# Mutating a nanobody against an HPr family phosphocarrier protein

An aspartate on a helix of the target, an HPr family phosphocarrier protein from Eubacteriales, sat among two arginines and two aromatic rings of the starting nanobody. All structures and binding outcomes described here were computed, and none was measured.

Target sequence: MVSEKITVKNPSGLHLRPAGILSNIASKCVSDVTLVKGDKRVNPKSVLVLMAAGIKCGDEITVECSGETEADDLKTIIDAIASGLGE

Starting nanobody: QVQLVESVGGLVQPGDSLRLSCAASGPTESIIAMAWFRQVPGKEREFVSHIFSSGYTRYADSVEGRFTISRDSAKRTVYLQMNTLAPEDTAAYYCAAATPFGFTFRSVSDYDSWGQGTLVTVSS

Computed backbone of the complex, before any changes:
């Protein structure tokens, strides 16, 4: 398992279109992917679960990836969040 | 359709610097990422660097610390500053742009527009 912290900086956070973009990208990752904010553990492969998590602009989260391609999948998810998710 | 035009490359000595540019035209407002790839004859195109519209950048391990990707304020031109060039950097360099959100943005398949390529030769 590998992990990295990132601050969400796009204005909408992980809601609406940004959530849809992130969930689509995460669904293409072979690894198990988890977003961690405090005590919350969120599966980003489900757009509904992701939006319900309440992750907002300014929040620091930890991305965890576990699996055979965990290192590459971590880079992919971190890059997606850092890109601004279309915002 | 986004169109991309790279600057002329060059022949340089080991240790030299070179700056490439790539001008985008057409519906450039829809571009979410621009990238540089390079290709040595007989090999596949390999990722060098990308920059997202947000300004976030990533580099291939082989060039990190030596190359810098940047863009102008209008986001119509992307640059690749290549410092401390070595013979292994000799390649055709390609500019690329992505309008749909792809997957990794480190693979050729993530980019839907490409420049013609420009040759950079570092003498041995």
């Amino acid at each position: 398992m590998v992990s990295e912290k990132i601050t969400v900086k796009n204005p909408s956070g992980l809601h609406l279109r940004p959530a849809g973009i992130l969930s689509n990208i995460a669904s293409k990752c072979v690894s198990d992917v988890t977003l961690v904010k405090g005590d919350k553990r969120v599966n980003p492969k489900s757009v509904l679960v992701l939006m319900a998590a309440g992750i907002k602009c300014g929040d620091e989260i930890t991305v965890e990836c576990s699996g055979e391609t965990e290192a590459d999948d971590l880079k992919t998810i971190i890059d997606a969040i850092a890109s601004g998710l279309g915002e | 359709q986004v169109q991309l035009v790279e600057s002329v490359g060059g022949l340089v000595q080991p240790g030299d610097s070179l700056r490439l540019s790539c001008a985008a035209s057409g519906p450039t407002e829809s571009i979410i990422a621009m990238a540089w790839f390079r290709q040595v004859p007989g090999k596949e195109r390999e990722f060098v660097s990308h920059i997202f519209s947000s300004g976030y950048t990533r580099y291939a391990d082989s060039v990190e610390g030596r190359f810098t990707i940047s863009r102008d304020s209008a986001k119509r031109t992307v640059y690749l500053q290549m410092n401390t060039l070595a013979p292994e950097d000799t390649a055709a360099y390609y500019c690329a742009a992505a309008t749909p959100f792809g997957f990794t943005f480190r693979s050729v398949s993530d980019y839907d527009s490409w420049g013609q390529g420009t040759l950079v030769t570092v003498s041995s």

Residues are numbered sequentially along each chain, not by an antibody scheme. The aspartate, target D79, met binder F52, Y56 and R58 from CDR2 and R106 from CDR3. Each step mutated the reference, meaning the best design up to that point.

## Step 1: F101Y

Binder F101, in CDR3, lay against target I21, I25, S83 and L85. The predicted effect of F101Y on binding was negligible, and the reference stayed unchanged. The tyrosine kept only the contact with I21, so a shorter list of contacts did not translate into a worse outcome.

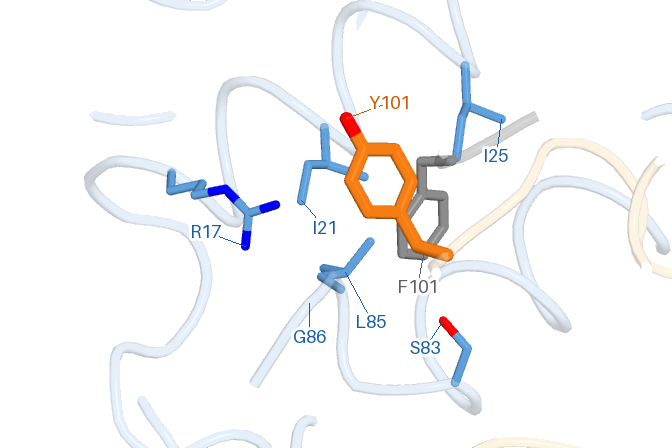
F101Y, with the old side chain in gray, the new one in orange and target residues, including I21, I25, S83 and L85, in blue. The close-ups each come from a single predicted structure, whose polar contacts are dashed; the text counts only contacts that most of the models share.

## Step 2: F105L

Binder F105, in CDR3, had no stable contact with the target. Modeling placed F105L far below the reference, and the variant had no reliable binding pose. Contacts do not explain this result, although the ring may have supported the loop in this particular sequence.

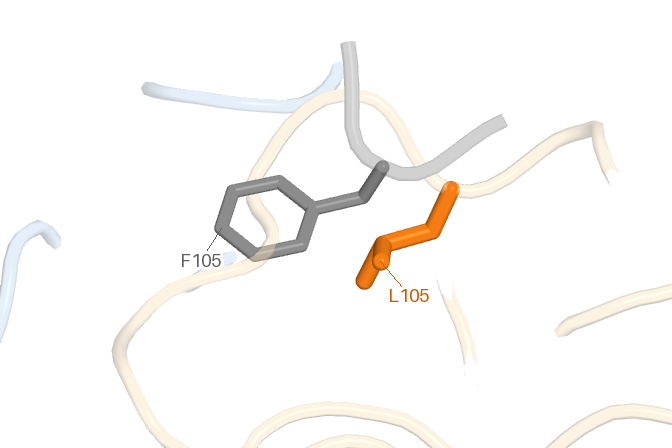
F105L, with no target residue near enough to be drawn.

## Step 3: P100D

Binder P100, also in CDR3, likewise made no lasting contact. When P100D was modeled, the complex was greatly stabilized, and the variant became the reference. The aspartate did not engage the target either, and binder F101 lost its contact with target I25. The benefit was presumably indirect: proline restricts the backbone, and replacing it may have let the loop settle differently.

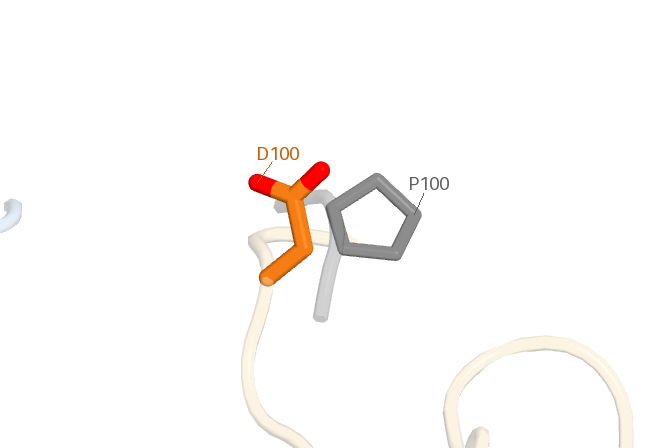
P100D, with no target residue within drawing range.

## Step 4: S54N

Binder S54, in CDR2, formed a hydrogen bond to the backbone of target A82. The S54N variant was predicted to bind more avidly than the reference and replaced it. Asparagine kept that bond, added another to the backbone of target S83 and rested against that residue. Its longer amide side chain probably reached backbone groups at the end of the helix more easily.

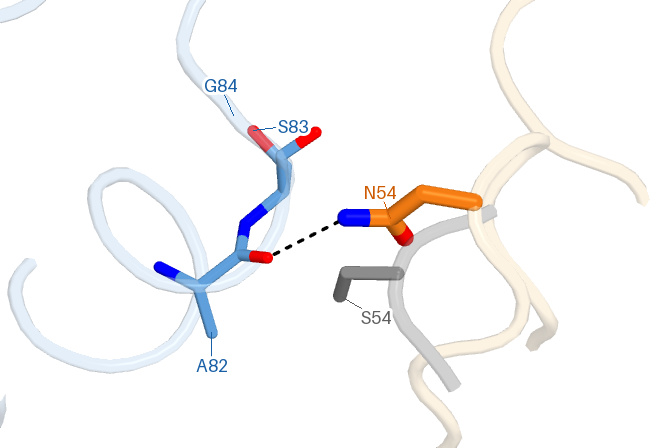
S54N beside target A82, S83 and G84.

## Step 5: N54G

N54G removed the binder side chain that bonded to the backbone of target A82 and S83. Predicted binding suffered severely, so asparagine stayed. No dependable pose emerged. Glycine offers no side-chain hydrogen bonds, and its flexibility may also have loosened CDR2.

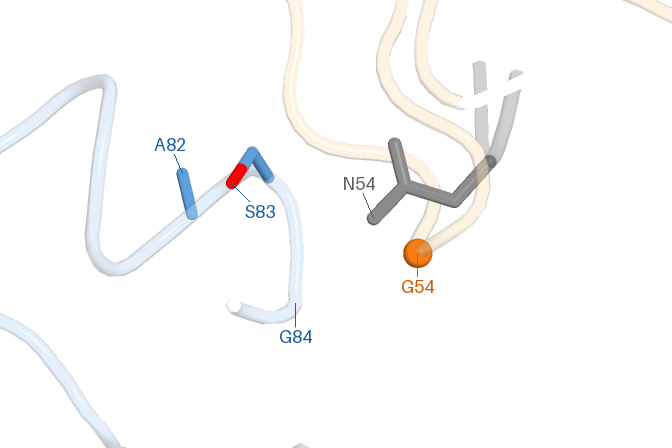
N54G near target A82, S83 and G84.

## Step 6: R58N

Binder R58, in CDR2, formed a salt bridge with target D79 and lay against both D79 and the similarly positive K75. With R58N, the binder was predicted to grip the target less well, and the mutation was dropped.

Asparagine hydrogen-bonded to both residues but could not form a salt bridge. Elsewhere, binder Y56 gained contact with target S83, and binder F101 with target I25. However, binder T104 left target T76, and binder R106 lost its bond to target D72 and its packing against K75, whose like charge was now close. The new contacts apparently could not repay these losses.

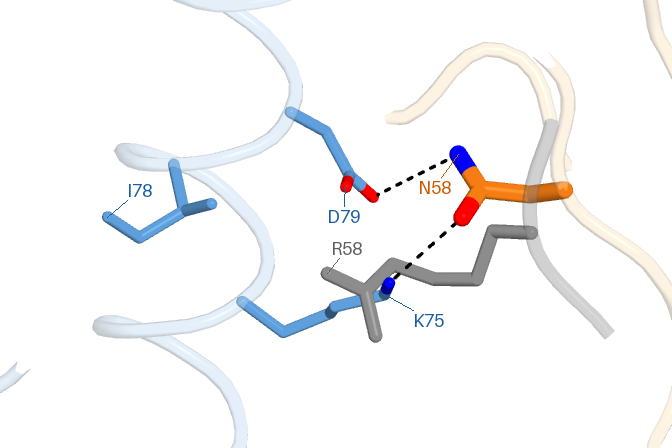
R58N with target K75, I78 and D79.

## Step 7: Y56R/F103L

Binder Y56, in CDR2, hydrogen-bonded to target D79 and touched D79 and A82, while binder F103, in CDR3, covered target I25, K28, C29 and T76. The computed effect of Y56R/F103L was a large loss of binding relative to the reference, with no credible pose. Removing two aromatic rings probably cost packing, but neither mutation could be blamed individually.

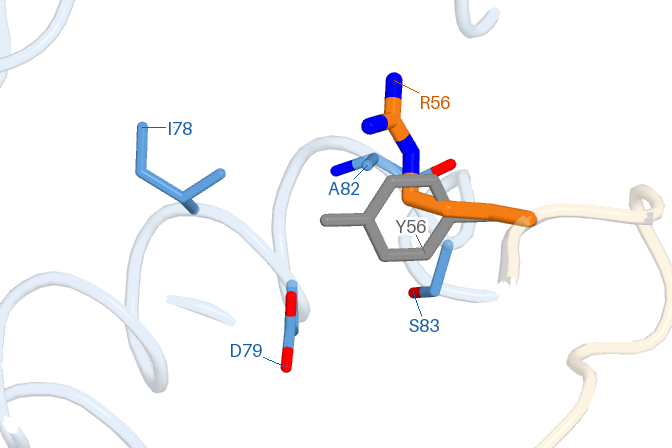
Y56R, overlaid on the earlier design's pose, with target I78, D79, A82 and S83.

## Step 8: R58Q

R58Q put a neutral amide in place of the binder arginine that paired with target D79 and touched K75. The calculation ranked it far below the reference.

Glutamine merely rested against D79. Binder F101 regained target I25, but binder T104 and R106 lost the same contacts as in step 6, and R106 again sat near the charge of target K75. Both amides gave up the salt bridge, and glutamine may have fared worse because it also lacked the hydrogen bonds that asparagine made.

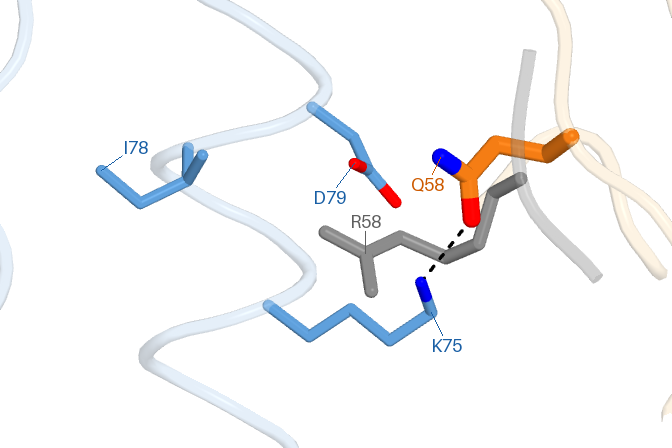
R58Q with target K75, I78 and D79.

## Step 9: F103D/R106I

In CDR3, binder F103 lay across target I25, K28, C29 and T76. Binder R106 formed a salt bridge with target D79, touched K75 and hydrogen-bonded to T76 and the backbone of D72. When F103D/R106I was modeled, the complex was strongly destabilized and could not be placed with confidence. Putting a charge on a largely nonpolar patch and removing a polar network were both plausible causes, which this step could not separate.

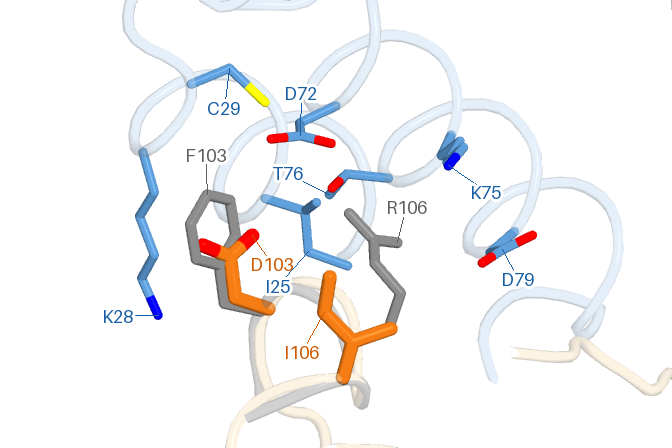
F103D/R106I, overlaid on the earlier design's pose, with target I25, K28, C29, D72, K75, T76 and D79.

## Step 10: F52Y

Binder F52, in CDR2, rested against target S83. The F52Y variant was expected to bind far less avidly than the reference, and its pose was uncertain. Tyrosine adds only a hydroxyl, which suggests that the tip of this ring had no room or no bonding partner for a polar group.

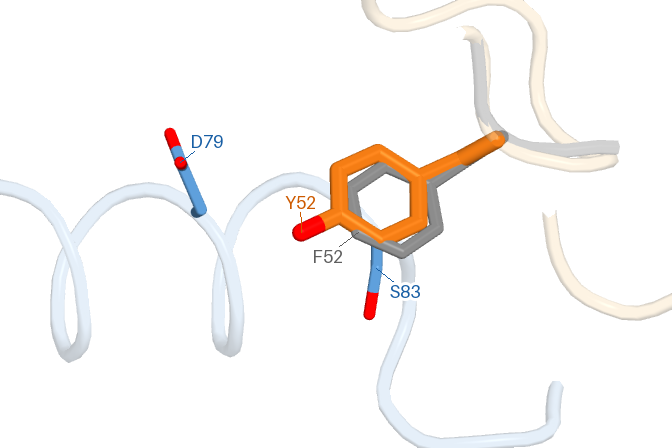
F52Y, overlaid on the earlier design's pose, with target D79 and S83.

## Step 11: F103M

F103M placed a flexible, nonpolar side chain where the binder's ring met target I25, K28, C29 and T76. Computed binding suffered badly, and phenylalanine stayed. Methionine reached only K28 and C29. Hydrophobicity alone seemed insufficient here, perhaps because a broad, rigid ring spans the patch better.

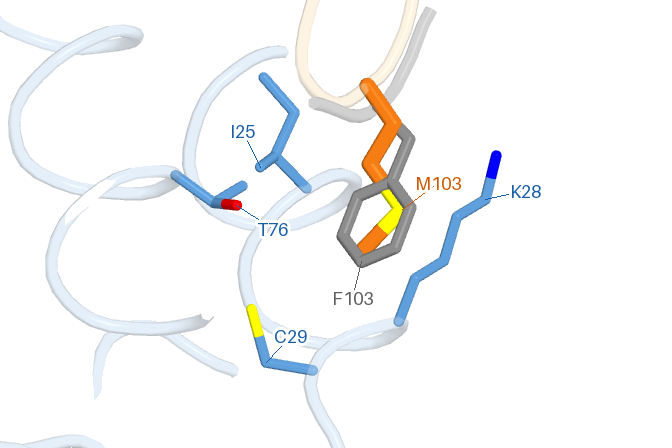
F103M against target I25, K28, C29 and T76.

## Step 12: F101Y/T104S

In the reference's CDR3, F101 now touched target I21, L85 and G86, and T104 touched target T76. With F101Y/T104S, the binder was predicted to grip the target better, and both mutations were carried forward.

Both new residues kept those contacts. Y101 added a hydrogen bond to the backbone of target G86, and binder H50 gained one to target D79. These bonds may explain the gain, but the credit belonged to the pair: F101Y alone had been neutral in an earlier sequence, and T104S was never tried alone.

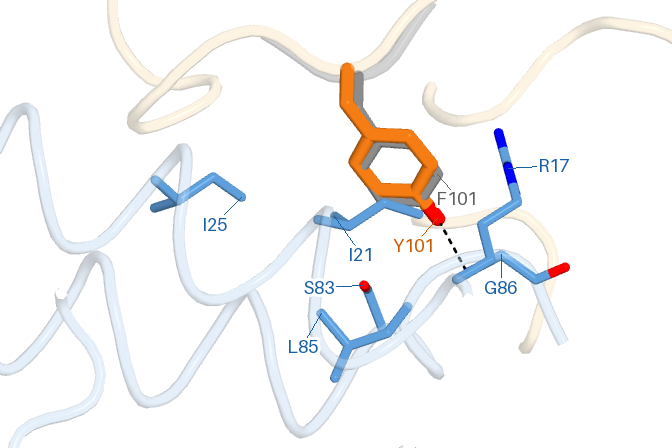
F101Y among target R17, I21, I25, S83, L85 and G86.

## Step 13: S109E

Binder S109, in CDR3, had no persistent contact with the target. S109E left predicted binding comparable to that of the reference and was not kept. Glutamate found no partner on the target either, so its charge probably lay too far from the interface to matter.

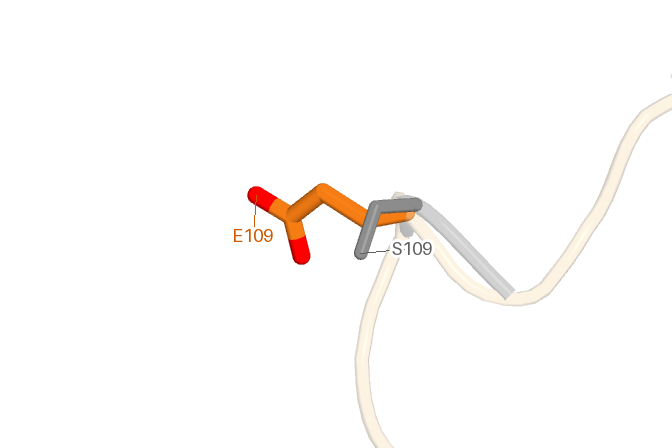
S109E, with no target residue close enough to show.

## Step 14: F105L

Binder F105 still made no stable target contact when F105L was tried again, now alongside S54N, P100D, F101Y and T104S. Modeling placed the variant above the reference, which it replaced.

Leucine did not engage the target, but other residues shifted. Binder F52 gained packing against target D79. Binder Y101 gained contact with target I25 and a hydrogen bond to S83 while giving up packing against G86, and the charge of binder R58 no longer sat close to target K75. The same mutation had fared very poorly in step 2, so its effect apparently depended on the surrounding sequence, perhaps through the shape of CDR3.

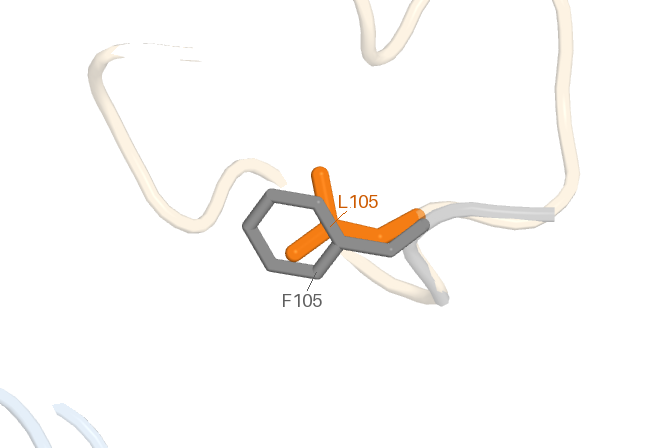
F105L, with no target residue lying close enough to appear.

## Step 15: R58F

Binder R58 still lay against target K75 and D79 and formed a salt bridge with the latter. When R58F was modeled, the complex was greatly destabilized, leaving no trustworthy pose. A ring offers bulk but cannot pair with a carboxylate. Together with the two amides, this pointed to a need for arginine's positive charge.

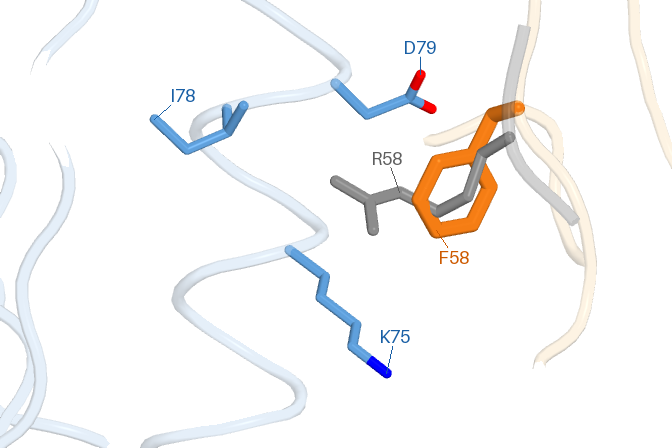
R58F with target K75, I78 and D79.

## Step 16: S104E

Binder S104, in CDR3, sat against target T76. The S104E variant was predicted to bind much less avidly than the reference and had no well-defined pose. Threonine and serine had both fitted here, so glutamate may have been too long, or repelled by the acidic residues of that target helix.

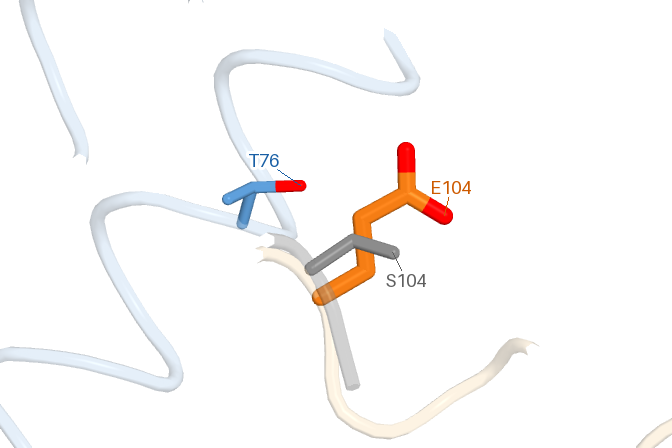
S104E beside target T76.

## Step 17: G102E

Binder G102, in CDR3, hydrogen-bonded through its backbone to target K28. Predicted binding fell sharply with G102E, and glycine stayed. No convincing pose was found. The loop may need a backbone conformation that favors glycine, or may have no space for a side chain there.

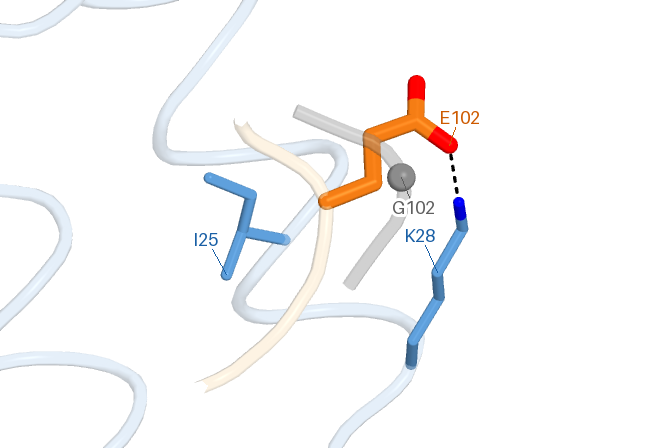
G102E near target I25 and K28.

## The final design and what the target favors

The best design came from step 14 and carried S54N/P100D/F101Y/T104S/F105L. It was predicted to bind far better than the starting nanobody, and its interface was modeled with confidence.

Final nanobody: QVQLVESVGGLVQPGDSLRLSCAASGPTESIIAMAWFRQVPGKEREFVSHIFSNGYTRYADSVEGRFTISRDSAKRTVYLQMNTLAPEDTAAYYCAAATDYGFSLRSVSDYDSWGQGTLVTVSS

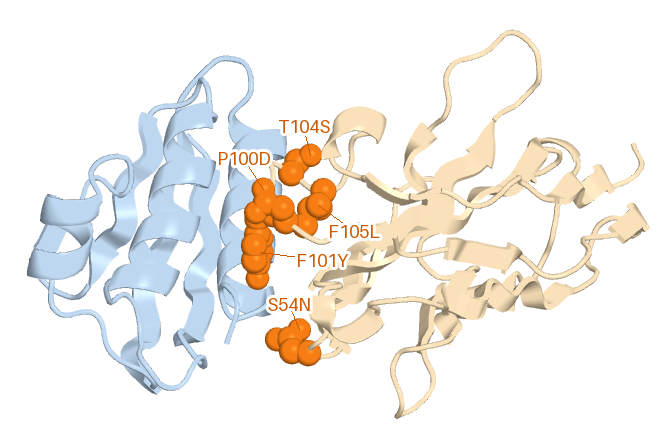
The whole final complex, with the target in pale blue, the binder in pale orange and the side chains that differ from the start as orange spheres.

The predictions favor a binder that surrounds target D79, with salt bridges from binder R58 and R106, hydrogen bonds from H50 and Y56, and packing from F52. The evidence is strongest for R58 and F52, since Y56 and R106 were changed only in pairs and H50 never. Binder position 54 suits an asparagine that can reach the backbone of target A82 and S83.

In CDR3, they favor an aromatic ring at 101 against target I21, I25 and L85, glycine at 102, phenylalanine at 103 against target K28, C29 and T76, and a small hydroxyl side chain at 104. Aspartate at 100 and leucine at 105 appear to help indirectly, the leucine only once the other retained mutations are present.

The changes to avoid, by these predictions, are a neutral residue at binder position 58, a ring hydroxyl at 52, glycine at 54, loss of the ring at 103, and glutamate at 102 or 104.